# Substitutions in a minibinder against a carrier domain-containing protein

The target is a carrier domain-containing protein, and the sequence used here may be a single domain of it.

Target sequence: MDIPRSFRKTLLAHLPYAVNEDFTAADDLAALGLNSMGLVQLLTDLEETFGLELPDELITEETFATAGSLWATVAELVPAGQFSDA

The starting design is a helical minibinder of 91 residues: SLLKYVIAFLKALVAKGKTVPAMKEVMEKMVAYLEDRLANSPPHPDDAIVREAIDEMKRLIREADGMTLEELKQAAQELLDYLEEYDRRNN

The predicted pose of the binder on its target:
Amino acid sequence: MDIPRSFRKTLLAHLPYAVNEDFTAADDLAALGLNSMGLVQLLTDLEETFGLELPDELITEETFATAGSLWATVAELVPAGQFSDA
Amino acid sequence: SLLKYVIAFLKALVAKGKTVPAMKEVMEKMVAYLEDRLANSPPHPDDAIVREAIDEMKRLIREADGMTLEELKQAAQELLDYLEEYDRRNN
């Protein structure tokens, strides 16, 4: 799963343990340092950066489990062209 | 609305909190975050309940050192239940 560079950069800002900017779609976000406050900050940053509003039913532990699950959820909500600068 | 973020935060806090100091630290950060968002966002009808949640988290932060982990999680759960009831009635 290819995560666009703009999304990866936004996500990386909230992952304190992602050393050398090196993480994959399968990596557990909690293991990379995303805690309860980090989740809120990331959600806020994503909504502002990409002009989206995540529906309440998608704000779940499953959505925020990995970089891949989060990307898959966000990708469904925004036009594909918004991430063309991968 | 900020209310959905407070609810999401409290759910994660109760489910994943491992120690009193760790829960205290993230609540402090959440209080600061909410206060900044309220100061820099247009008024919203739910702002009053968000301020109630801030006040309760500040109380928990002050009292946390006298609580067990289980007591702090229970207090956080009670705040979560209160906010979810408000949300059901008003949204």

The site centres on a target helix that presents S36, M37, V40, L43, T44 and E47, with L54, D56 and I59 nearby. It is a largely nonpolar surface with an acidic edge, and the binder faces it mainly with helices 1 and 2. All structures and binding outcomes here are computed predictions, not measurements.

## 1. K11M

With K11M in place, predicted binding stays level. On binder helix 1, K11 has no steady partner, whereas methionine lies against target I59, T60 and E61. Other contacts shift too: binder Y5, A15 and K16 reach target T44, E61 and A30 respectively, while binder V26 leaves target M37. The added contacts bring no net benefit, so the starting design remains the running best.

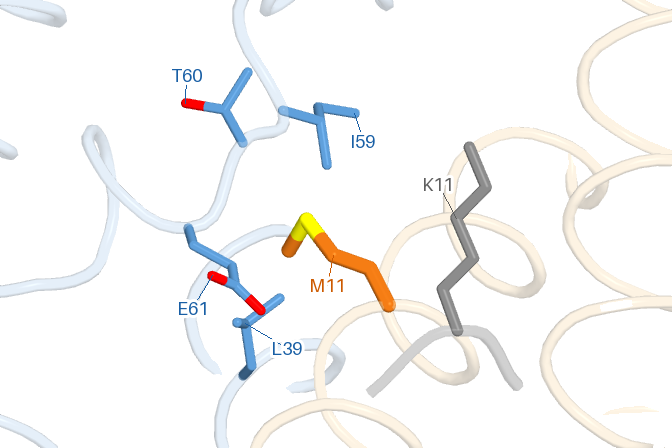
K11M beside target L39, I59, T60 and E61, with the old side chain gray, the new one orange and target residues blue. These views use one predicted model apiece and draw its polar contacts as dashes; the description keeps to bonds found in a majority of the models.

## 2. Y33W

The computed verdict on Y33W is strongly beneficial. On binder helix 2, tyrosine rests on target M37, V40 and T44 and hydrogen-bonds to T44. Tryptophan keeps those neighbours without the hydrogen bond, and binder Y5 also comes against target T44. The larger ring probably covers this nonpolar patch well enough to outweigh the lost bond. Y33W is carried forward.

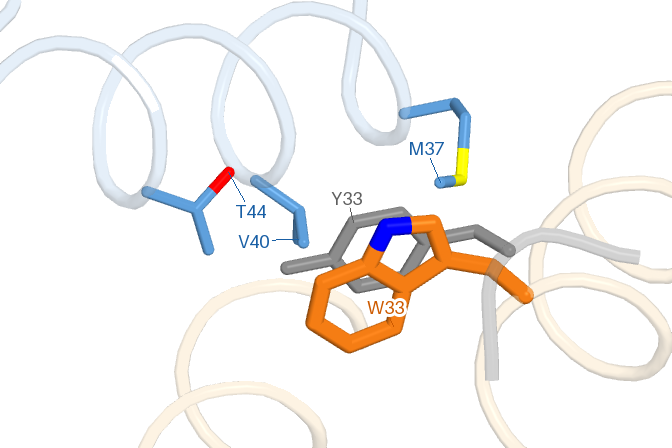
Y33W with target M37, V40 and T44.

## 3. M30R

With M30R, this binder is predicted to grip the target far worse. M30, on binder helix 2, nestles against target M37 and V40, and the arginine variant cannot be placed reliably on the target. A likely reason is the cost of burying a charge among nonpolar side chains. M30 stays.

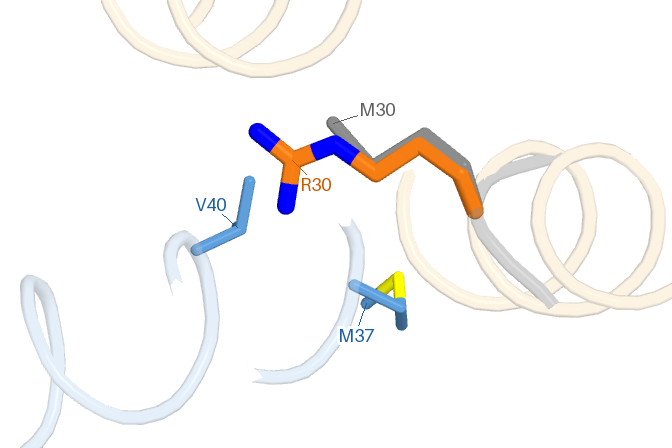
M30R laid onto the earlier design's pose, near target M37 and V40.

## 4. Y5K and W33I

The prediction for Y5K with W33I places the pair far below the running best. Y5, on binder helix 1, contacts target L43, T44 and E47 and hydrogen-bonds to E47, while binder W33 covers target M37, V40 and T44. The variant has no dependable bound arrangement. Removing both rings plausibly strips away much of the packing, though their separate effects are unknown. Neither substitution is kept.

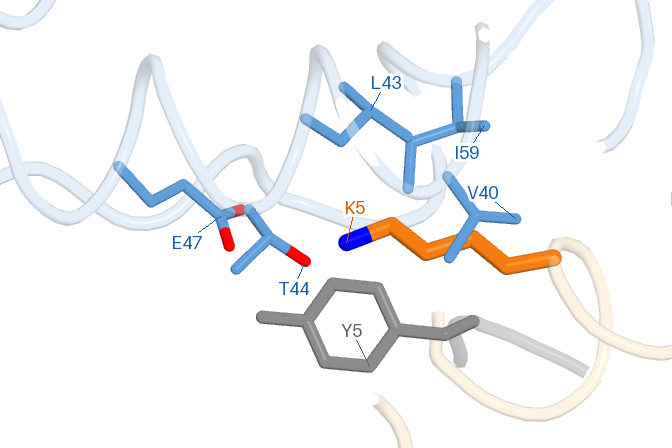
Y5K with target V40, L43, T44, E47 and I59.

## 5. K4H and R37E

Incorporating K4H and R37E is expected to reduce affinity sharply. K4, on binder helix 1, forms a salt bridge with target E47, hydrogen-bonds to the L54 backbone and touches I59. R37, on binder helix 2, pairs with target E48. How the variant would sit is uncertain. Histidine is shorter than lysine and mostly neutral, and glutamate could repel target E48, so either might spoil the match to the acidic edge. Both are dropped.

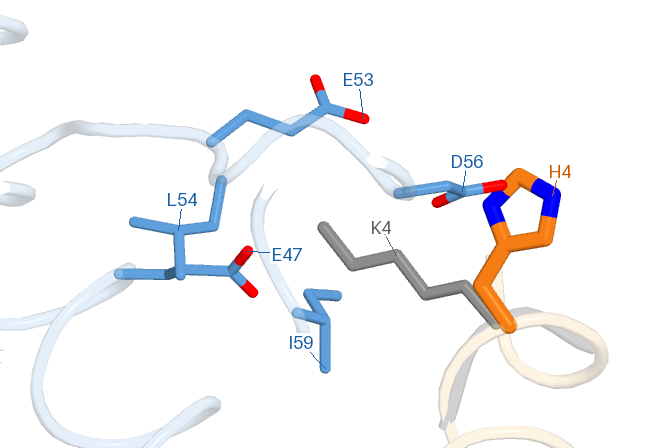
K4H overlaid on the earlier pose, with target E47, E53, L54, D56 and I59.

## 6. R51Y

With R51Y in place, modelled binding is about the same. Neither side chain makes a lasting target contact from this position on binder helix 3, which probably explains the indifference. The running best is unchanged.

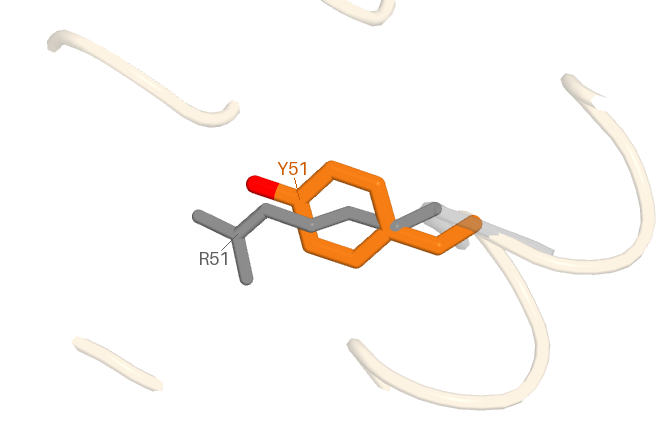
R51Y, with no target residue close enough to draw.

## 7. F9E

For F9E, the computed verdict is severely detrimental. F9, on binder helix 1, presses against target S36, M37 and V40, and no convincing complex emerges with glutamate there. As with M30R, a charge seems a poor replacement for nonpolar packing on this patch. F9 is retained.

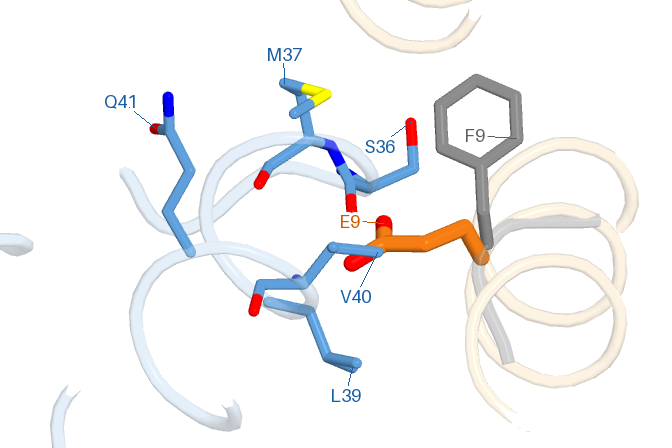
F9E laid onto the earlier pose, facing target S36, M37, L39, V40 and Q41.

## 8. Y5R and V26S

With Y5R and V26S, the binder's predicted hold is much weaker. The pair removes the binder Y5 ring from beside target L43, T44 and E47, and makes V26, which touches target M37 from binder helix 2, smaller and polar. The new contacts cannot be modelled reliably. Losing the tyrosine is a suspect shared with step 4, but neither step isolates it. The running best stands.

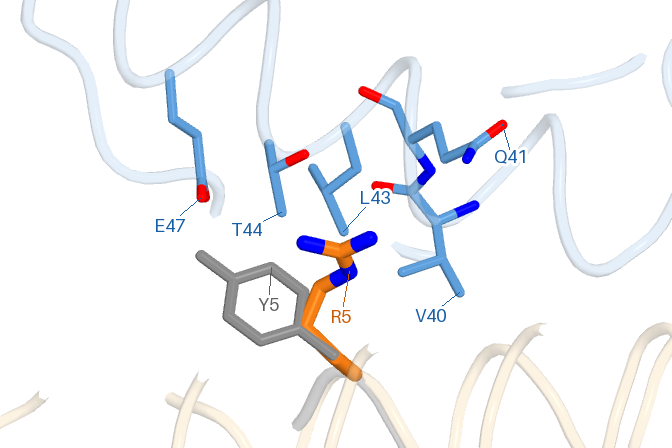
Y5R overlaid on the earlier pose, with target V40, Q41, L43, T44 and E47.

## 9. K11M and V26Q

Modelling K11M with V26Q places the variant above the running best. Binder K11 only grazes target I59, whereas M11 lies along I59, T60 and E61. Binder position 26 trades its contact with target M37 for packing against N35 and hydrogen bonds to the backbone of S36 and M37. Binder L13 also meets target S36.

Backbone groups near the start of a helix often lack partners, and a glutamine amide can supply one. Since K11M alone is neutral in step 1, V26Q is the likelier contributor, but that comparison predates Y33W and the two may cooperate. Both are carried forward.

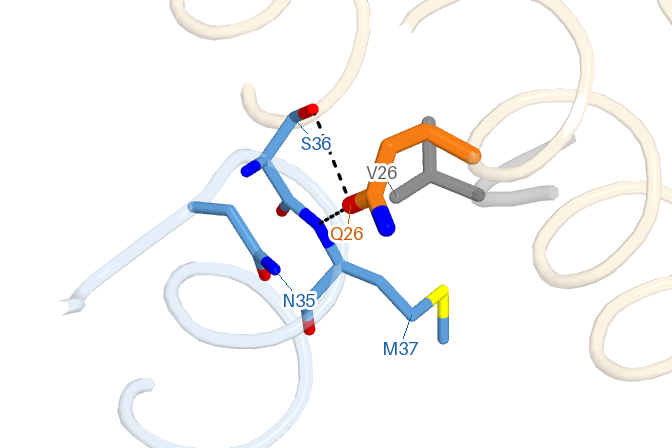
V26Q with target N35, S36 and M37.

## 10. D87G

Incorporating D87G lowers predicted affinity. D87, on binder helix 4, sits near the like charge of target D56, and glycine makes no steady contact. Removing a repulsion ought to help, so the contacts do not explain this result. Glycine's flexibility may destabilise the helix. D87 stays.

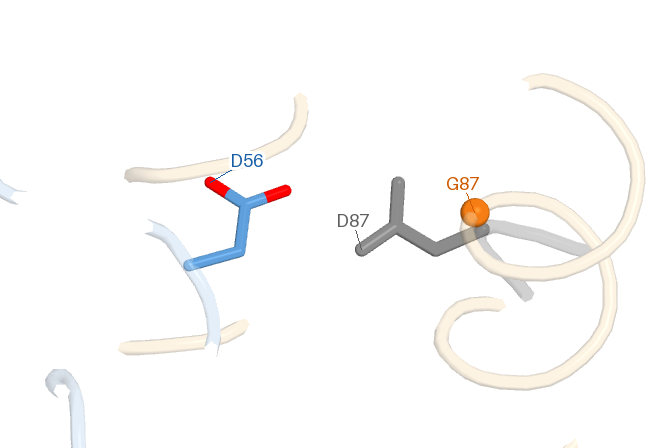
D87G near target D56.

## 11. R37A

With R37A in place, computed binding holds steady. In the running best, binder R37 only brushes target T44 and E48, and alanine has no persistent contact. The arginine appears dispensable here, although removing a charge is a milder test than reversing it, as step 5 does. R37A is not adopted.

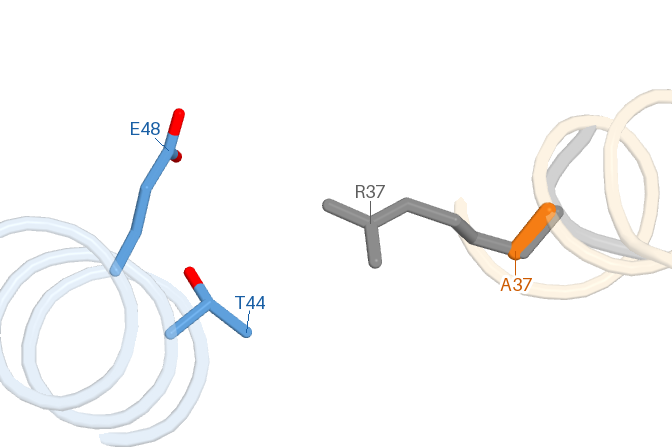
R37A with target T44 and E48.

## 12. M30Y

The predicted effect of M30Y is strongly detrimental. Binder M30 fits against target M37 and V40, whereas the tyrosine variant has no trustworthy placement. Tyrosine is uncharged, so charge alone cannot account for both this result and M30R. The space may be too tight or too nonpolar for a large side chain with a polar tip. M30 remains.

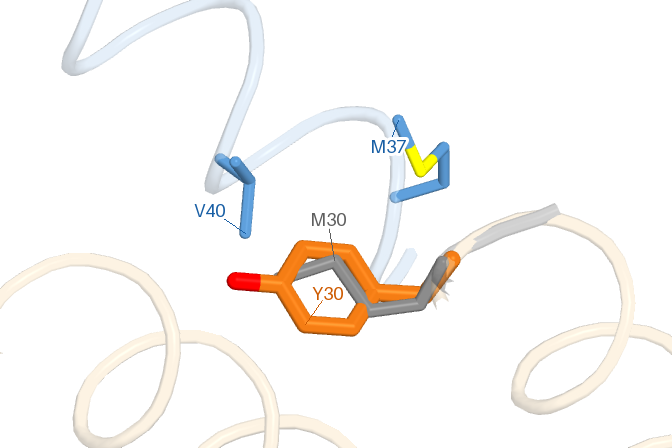
M30Y with target M37 and V40.

## 13. K4Y and Y5R

With K4Y and Y5R, this binder is expected to grip far less well. Binder K4 pairs with target E47, bonds to the L54 backbone and touches D56 and I59. Binder Y5 lies on target V40, L43 and T44 and also bonds to E47. The variant's binding geometry is unresolved. It still offers a ring and a positive charge, but in exchanged positions, which suggests that their placement matters. Neither substitution is kept.

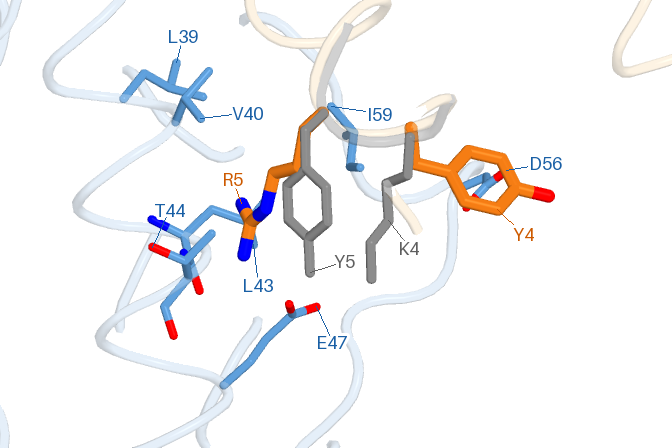
K4Y and Y5R laid onto the earlier pose, with target L39, V40, L43, T44, E47, D56 and I59.

## 14. A12Q

The prediction for A12Q puts it above the running best. On binder helix 1, alanine touches only target S36. Glutamine keeps that contact, extends to target L39 and hydrogen-bonds to the L34 backbone. The gain plausibly comes from a side chain long enough to pack while bringing its amide to the target loop. A12Q is carried forward.

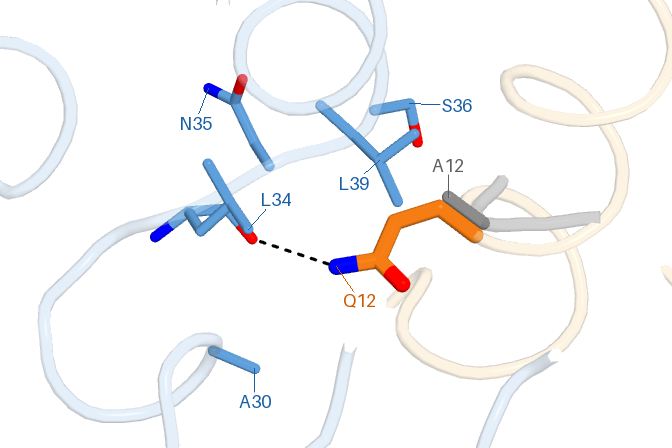
A12Q with target A30, L34, N35, S36 and L39.

## 15. M11I

Incorporating M11I leaves predicted affinity essentially unaltered. Both side chains rest on target I59, T60 and E61, so this part of the site seems to accept either nonpolar shape. The running best keeps M11.

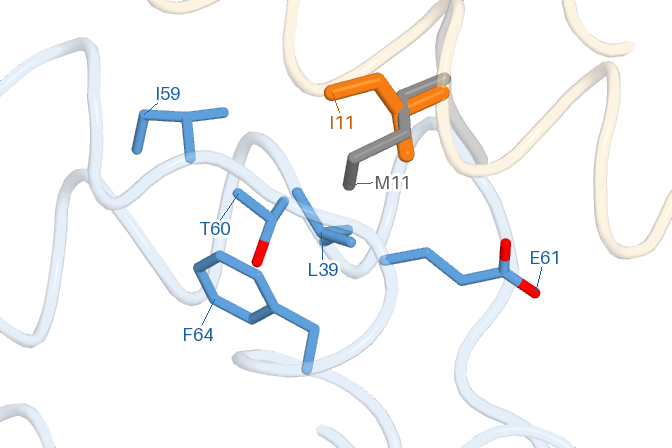
M11I with target L39, I59, T60, E61 and F64.

## 16. M30I

With M30I in place, modelled binding stays level. Isoleucine preserves methionine's contacts with target M37 and V40. Set beside arginine and tyrosine, it suggests that binder position 30 needs a medium-sized nonpolar side chain, though not methionine specifically. M30I is not adopted.

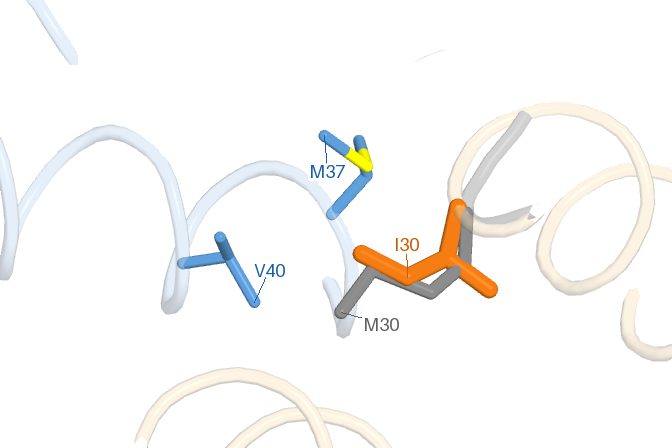
M30I with target M37 and V40.

## The overall best design

The best design comes from step 14 and carries K11M, A12Q, V26Q and Y33W. It is predicted to bind far better than the start, and its interface is modelled with confidence.

Final sequence: SLLKYVIAFLMQLVAKGKTVPAMKEQMEKMVAWLEDRLANSPPHPDDAIVREAIDEMKRLIREADGMTLEELKQAAQELLDYLEEYDRRNN

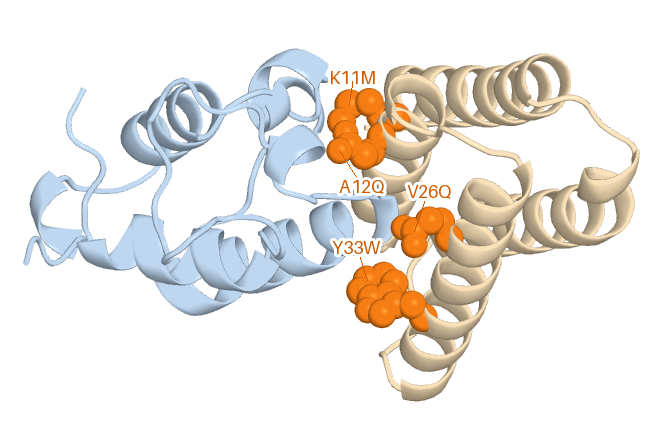
The final complex, with the target pale blue, the binder pale orange and side chains that differ from the start as orange spheres.

## What this target wants from a binder

The predictions favor nonpolar cover over target M37, V40, L43 and T44. The binder supplies it with aromatic rings at positions 5 and 9, tryptophan in preference to tyrosine at 33, and methionine or isoleucine at 30.

Around that core, they favor glutamines at binder positions 12 and 26 that reach the backbone of target L34, S36 and M37, with binder K4 and Y5 engaging target E47. The evidence for positions 4, 5 and 26 is less direct, because each changes only alongside another. Binder position 11 accepts methionine or isoleucine, and R37A and R51Y make little difference.

The predictions argue against charge at binder positions 9 and 30, a bulky ring at 30, glycine at 87 in helix 4, and combinations that remove K4 or Y5.